# Fitting a nanobody to a phosphatidylinositol kinase

A surface that mixes exposed hydrophobic side chains with charged ones poses a double problem: a binder must cover the first while accommodating the second. The site examined here, on a phosphatidylinositol kinase from an Acidimicrobiia bacterium, was such a surface, formed from helices and loops. All structures and binding effects described here were computed, not measured.

Target sequence: MVTTSDRDLSDGRVELTEIIGEFVSASNLTVLAIDAAGAKWVYKAERAMTELWDFDARTLPRREVAAFVLSEALGLDLIPLTALATGPLGPGSAQRFVEVDEAFDPRPLFVPEVSDALWPLAVLDILSNNADRKLGHLLSEREKLWAIDNGLTFHPEPKLRTVLWGLAGRRVPDQLLKAVASVEAQLGSGLDQELLRLIDKTSVAALRNRAQNLLTTGVHPLPPIDRPAMPWPVW

Starting nanobody: QVQLQESGGGLVQPGGSLRLSCAASGSIFPFPIMGWYRQAPGKQRELVAAILVVGVSSYADSVKGRFTISRDNAKNTVYLQMNSLKPEDTAVYYCTADDFREVKDYWGQGTQVTVSS

The predicted pose of the binder on its target:
């Protein structure tokens, strides 16, 4: 894939020089920052993350980057460019600022007649074990769909919480299963090393197990009955 | 055209139970999300429970273990079973339905729940 390699990212990191705003509705401190070239980035600093009972808060920015790496490895182009960052608030992550289409509402994408378009997102969330896939995490930029807020990911224990349960029990499209097979193989031959810079070895092993399980079943998992299956709130 | 009608509210002693119902009319499709909000005097409206058309549900921490949301898609009706009621549960309870096709949120008129000795 070429997206990360297309960028002049020093040492695979973004250097942020100035904070120019803050996202006031975010549950963790999330700021708009710029780099030396004036490009805008969404900056999440490790020191500014709120501790969660089931995630080490300091790892949340690295999990954002790991989700981007997985999206690229699957060939999905679903997550805006996301990299490790340094800046005024210390180490964290930077994600390219998306110019949101203000009139966009993601809800019509979830009706049965059109929800098959969300299969790439569903596969990303299954493999990443996304614990917080909300309706508001889908953005449109000049009609390009982007998925954001991918920090609650790669827990080694099952944590999938999503609004996409309408796909449960349905067969994953063959082209996506081929992408999953490619990622499963790469987790034995280089992708695992790239991800180990970001998440721990038990998380990478669990990712590989989830890929193998999805290839074996070929279907979207059913919602669990013994743990939470829906994000709170749904937006 | 779409209308939501709540029922089942009332006065109950602490520790008691109530079951709220909300019937939707004017739509031939089950709503993707139905839920219950409540509003106590002087407070903001808060989400209590939500349920997807496929039956997956979630709850506010303050009601987990005490409240159960369910739905009957054939009757286009959502329910809230409220057990172990506390004075803090006193509020007007509103039924909601989210229509993803029309991109609209529908609200009922509300039903009063009062928990008092």

Numbering runs sequentially along each chain and follows no antibody scheme. Initially, the nanobody's CDR2 loop covered the target's W165, P223, A229, M230 and W232. CDR3 met the target's hydrophobic P108, F110, V111 and L135 and formed salt bridges with R107 and E113. Each variant was made from the incumbent, the best design up to that point, and compared with it.

## V56->I

The binder's V56, in CDR2, lay against target W165, P223, A229 and M230. Predicted binding strength for V56->I was lower than for the incumbent, which was retained. The variant could not be placed reliably on the target; possibly its extra carbon crowded a snug site.

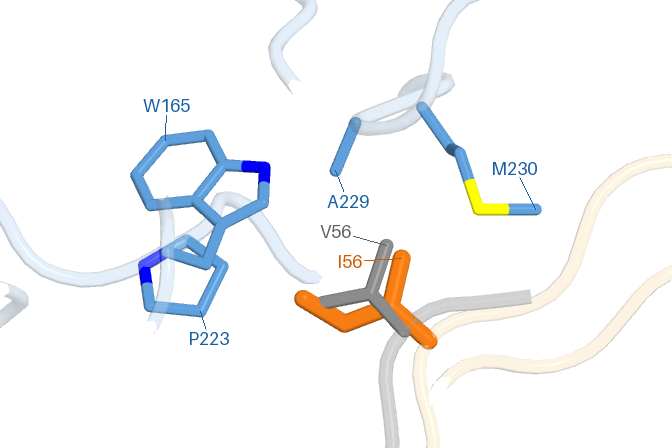
V56->I beside target W165, P223, A229 and M230, with the old side chain gray, the new one orange and target residues blue. Only one of the repeated predictions is pictured each time, with dashes for its possible hydrogen bonds; a bond that most other predictions lack is treated as absent in the text.

## I33->L and Y59->T

In CDR1, I33 contacted target V234, while Y59 in CDR2 only grazed target W232. According to the structural model, I33->L with Y59->T increased binding, and the pair was carried forward. Both positions kept their contacts, and the binder's D98 now rested against target R107. These small shifts neither explained the gain nor separated the two mutations.

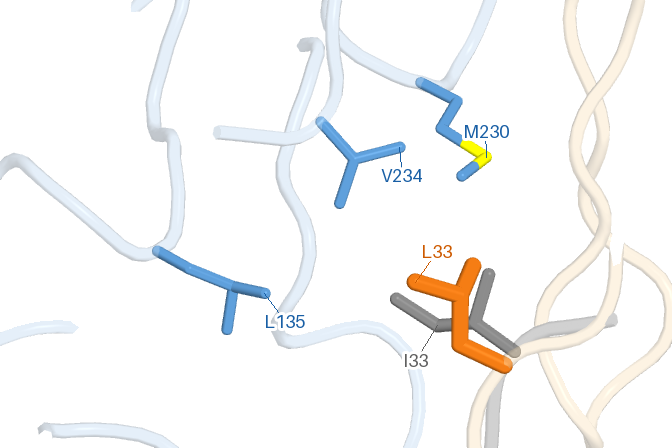
I33->L with target L135, M230 and V234.

## V56->E, S58->V and V103->S

The binder's V56 occupied its hydrophobic site, S58 lay against target M230 and W232, and V103 met target D105 and P108. Under V56->E, S58->V and V103->S, predicted affinity went down, and all were discarded. E56 lost A229, whereas V58 kept the serine's partners. S103 lost P108 but made a backbone hydrogen bond with R107. Placing a carboxylate among nonpolar groups was a plausible cost, although no mutation was isolated.

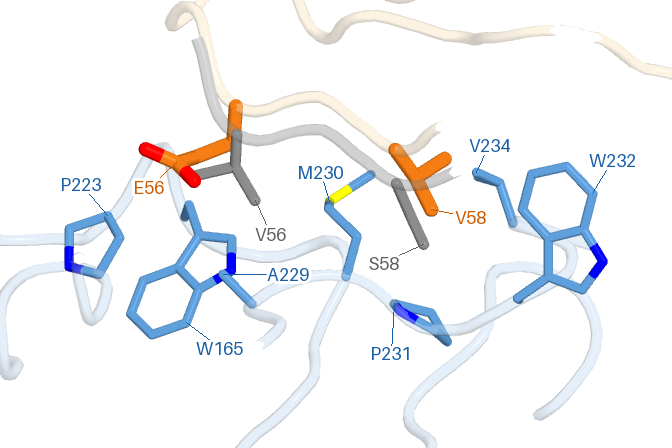
V56->E and S58->V near target W165, P223, A229, M230 and W232.

## L52->R and S57->F

In CDR2, L52 touched target V163 and M230, and S57 brushed M230. Computed binding strength for the L52->R, S57->F variant was far below the incumbent's. It was rejected, with no dependable binding geometry. Burying arginine's charge or accommodating phenylalanine's ring could each have been responsible.

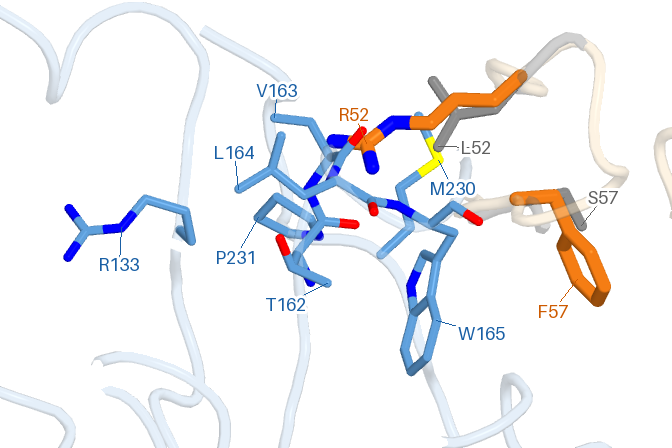
L52->R and S57->F laid onto the earlier design's pose, near target V163, W165 and M230.

## V54->I and V56->T

The binder's V54 and V56 both leaned on target W165, with V56 also reaching P223, A229 and M230. In the model, V54->I with V56->T greatly decreased binding, so both valines stayed. The complex was too uncertain to assign contacts. Threonine resembles valine in shape but replaces a methyl with a hydroxyl, which may have suited this nonpolar patch poorly. Added bulk at position 54 may also have mattered.

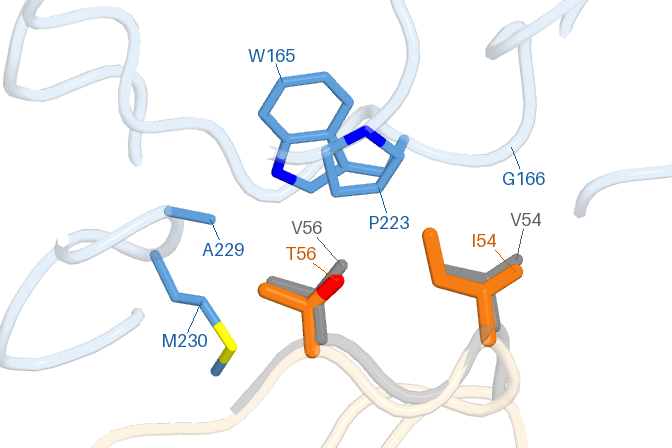
V54->I and V56->T with target W165, G166, P223, A229 and M230.

## D98->Q

In CDR3, D98 lay against target R107 and formed a salt bridge with it. Under D98->Q, predicted affinity held about steady, and the incumbent kept its aspartate. Glutamine hydrogen-bonded to R107 instead, suggesting that a neutral polar partner could serve about as well as a charged one.

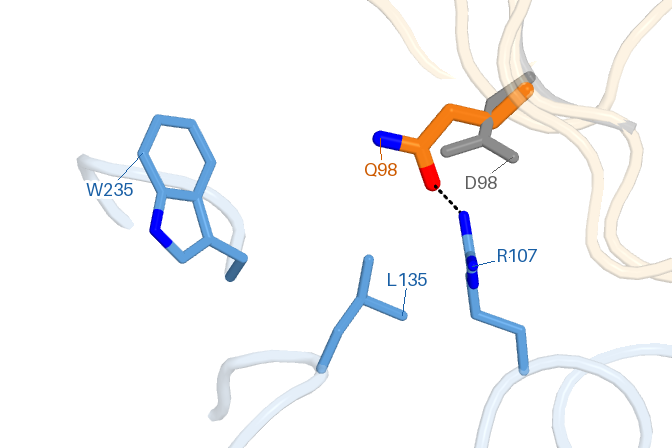
D98->Q with target R107, L135 and W235.

## L52->M

The binder's L52 rested against target V163 and M230. Predicted binding strength for L52->M was higher than for the incumbent, which it replaced. Methionine kept both contacts and also reached target W165. Its longer, unbranched chain probably filled this hydrophobic space more completely.

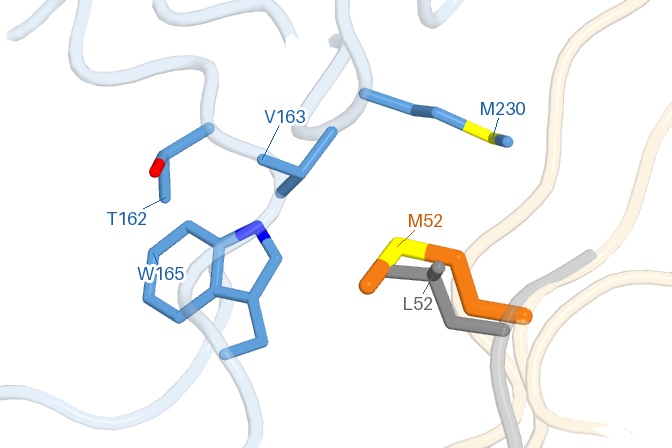
L52->M with target T162, V163, W165 and M230.

## M52->A

The binder's new M52 spanned target V163, W165 and M230. According to the structural model, M52->A sharply decreased binding, and methionine was retained. No reliable complex emerged. Shortening the side chain to a methyl group presumably emptied the space that leucine and methionine had occupied.

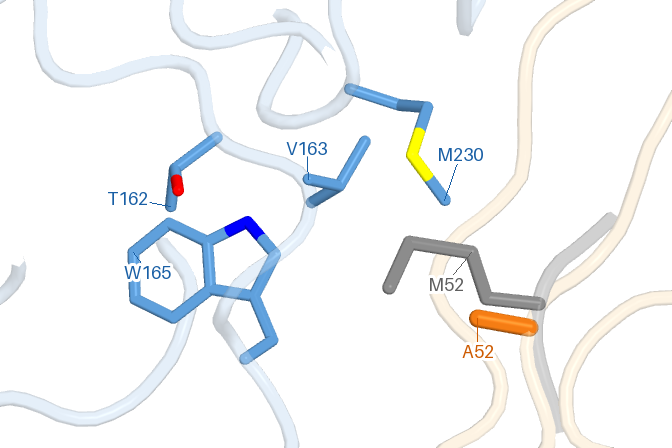
M52->A with target T162, V163, W165 and M230.

## S58->F and R101->H

The binder's S58 adjoined target M230 and W232, while R101 in CDR3 lay along target V111 and formed a salt bridge with E113. Under S58->F and R101->H, predicted affinity fell steeply, and neither was kept. The variant's position on the target was unresolved. Phenylalanine may have been too bulky, and histidine, shorter and usually neutral, would be a poor replacement in arginine's ion pair.

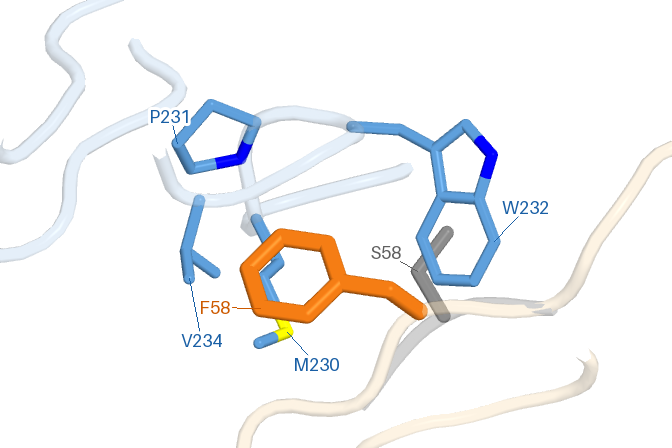
S58->F laid onto the earlier design's pose, near target M230, P231, W232 and V234.

## A50->V

In CDR2, A50 made only glancing contact with target M230 and W232. Modelled binding strength for A50->V was lower than for the incumbent, so alanine remained. Valine pressed against both residues, but the binder's L33 lost target V234 and its S58 lost M230. The larger side chain apparently gained contact at its neighbors' expense.

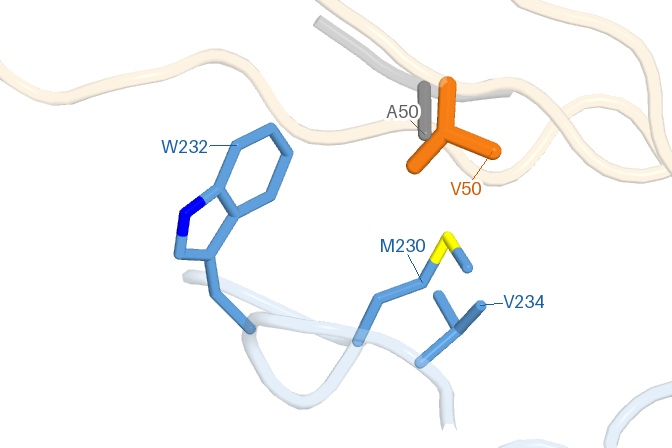
A50->V with target M230, W232 and V234.

## S58->N

The binder's S58 still sat against target M230 and W232. In the structural model, S58->N increased binding, and this variant became the incumbent. Asparagine preserved both contacts and added a hydrogen bond to the backbone of M230, a likely source of the gain. Even a hydrophobic residue offers polar main-chain atoms to a partner that can reach them.

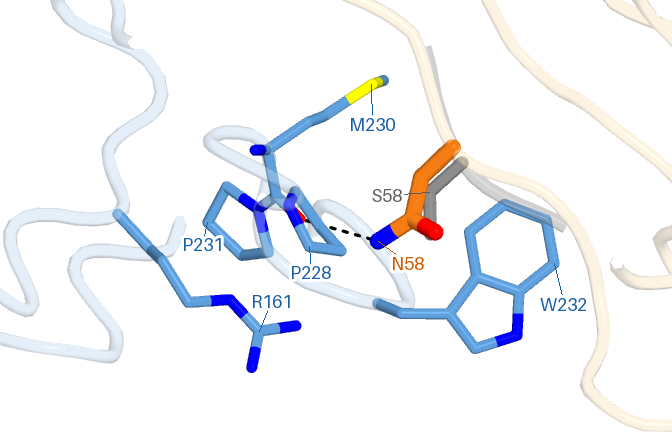
S58->N with target R161, P228, M230, P231 and W232.

## T59->Y

The binder's T59 only skimmed target W232. Under T59->Y, which restored the starting residue, predicted affinity was essentially unchanged, and threonine stayed. Tyrosine's contact was equally marginal. This indifference hinted that I33->L had supplied the earlier paired gain, although the background had since changed.

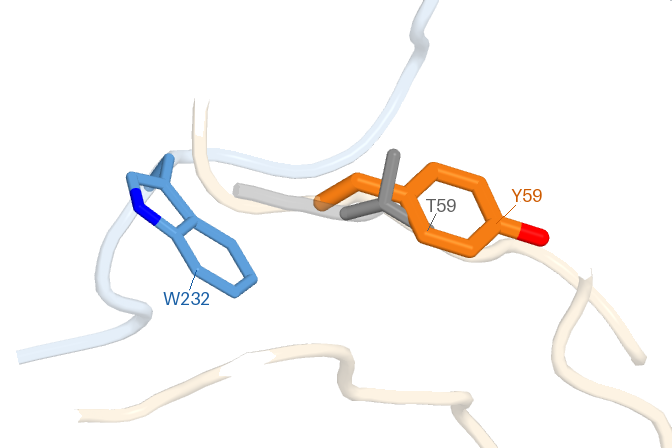
T59->Y with target W232.

## A50->V and S57->I

The binder's A50 now contacted target M230, which S57 only brushed. Predicted binding strength for A50->V with S57->I was far lower than for the incumbent, and both were dropped. The model gave no trustworthy placement. Valine had already been unfavorable alone, making crowding at position 50 a reasonable suspect, but isoleucine's share was unknown.

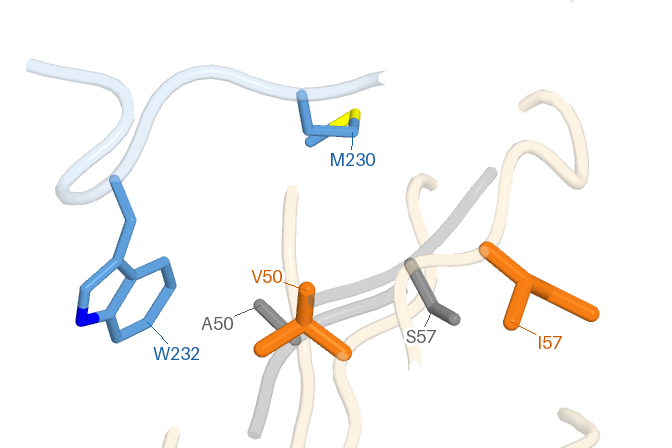
A50->V and S57->I with target M230 and W232.

## S57->I, F100->W and V103->I

The binder's S57 lay at the margin of target M230. In CDR3, F100 contacted target R107, F110 and L135, and V103 contacted D105, R107 and P108. According to the model, S57->I, F100->W and V103->I together increased binding, and all were carried forward.

Each position kept its partners. Elsewhere, the binder's L33, A50 and V53 gained contact with target M230, W232 and P112, respectively, while N58's hydrogen bond and D98's salt bridge disappeared. Broader nonpolar contact may have outweighed these polar losses, but no single mutation could be credited.

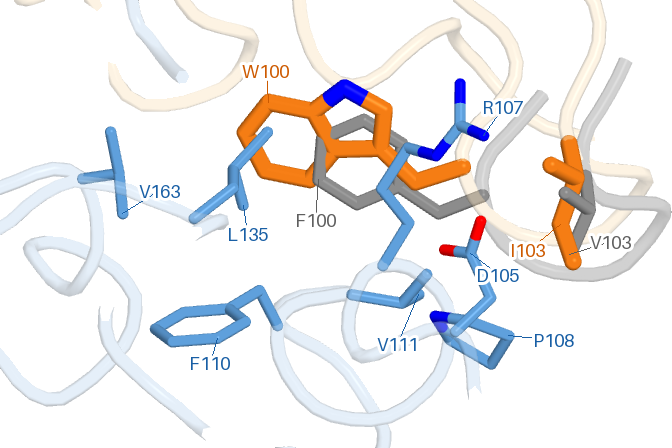
F100->W and V103->I near target D105, R107, P108, F110 and L135.

## V56->I in the new background

The binder's V56 still met target W165, P223, A229 and M230. Under V56->I, predicted affinity went down, and valine was retained. Isoleucine kept the same partners, but the binder's M52 and V54 both lost W165. This supported the inference that extra bulk here disturbed the neighboring fit.

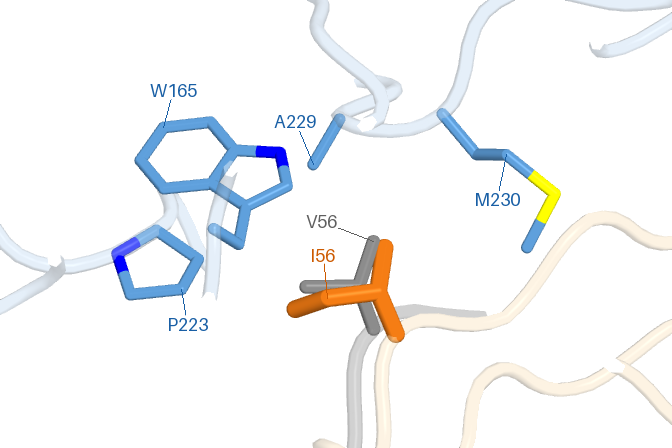
V56->I with target W165, P223, A229 and M230.

## N58->F, W100->V and R101->H

The binder's N58 touched target M230, W100 covered R107, F110 and L135, and R101 engaged V111 and E113. Computed binding strength with N58->F, W100->V and R101->H was far below that of the incumbent, which stood. No credible complex was obtained. The variant repeated an earlier unfavorable pairing, F58 with H101, and also removed a broad aromatic surface, so the causes could not be separated.

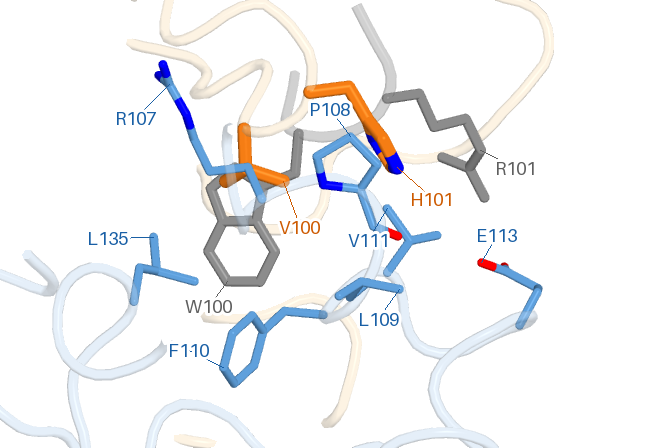
W100->V and R101->H laid onto the earlier design's pose, near target R107, F110, V111, E113 and L135.

## L33->G and I103->K

The binder's L33 contacted target M230 and V234, and I103 lay against D105, R107 and P108. In the model, L33->G with I103->K greatly decreased binding, and both were rejected. The binding geometry was uncertain. Glycine removed a hydrophobic side chain, while lysine brought positive charge near R107, albeit also near D105. Either could have contributed.

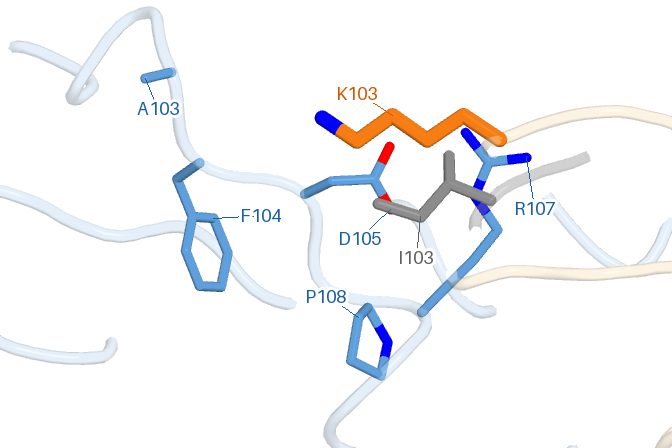
I103->K laid onto the earlier design's pose, near target D105, R107 and P108.

## The resulting design

The best design carried I33->L, L52->M, S57->I, S58->N, Y59->T, F100->W and V103->I. It was predicted to bind far better than the starting nanobody, with a confidently modelled interface.

Final nanobody: QVQLQESGGGLVQPGGSLRLSCAASGSIFPFPLMGWYRQAPGKQRELVAAIMVVGVINTADSVKGRFTISRDNAKNTVYLQMNSLKPEDTAVYYCTADDWREIKDYWGQGTQVTVSS

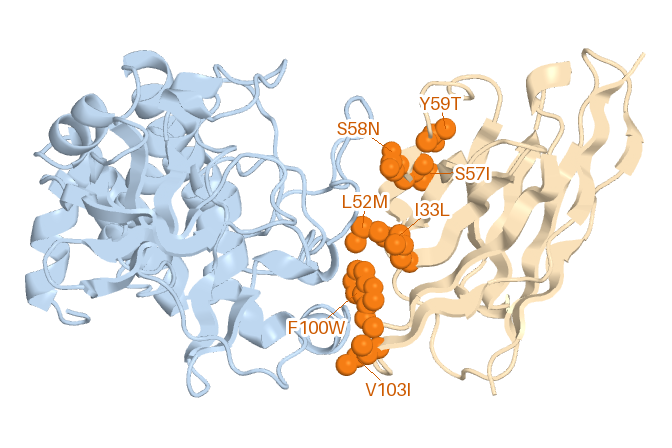
The whole final complex, with the target pale blue, the binder pale orange and side chains that differ from the start as orange spheres.

## What the target wants from a binder

The predictions favored closely sized hydrophobic side chains around target W165 and M230: flexible methionine at binder position 52, valine at 56 and small alanine at 50. The binder's V54, L33 and framework L47 completed the cover over target W165, V234 and W232. Asparagine was favored over serine at 58, although its hydrogen bond did not persist.

In CDR3, the favored combination placed a large aromatic at 100 against target R107, F110 and L135, an aliphatic residue at 103 beside P108, and arginine at 101 opposite E113. These preferences came only from combined mutations. Binder positions 59 and 98 tolerated the alternatives tried.

The predictions argued against enlarging binder positions 50 or 56 and against truncating 52. Less conclusively, they disfavored charge at 52, polarity at 56, phenylalanine at 58 and loss of the hydrophobic side chains at 33 and 103. Extra bulk was best avoided wherever it cost neighboring residues their contacts.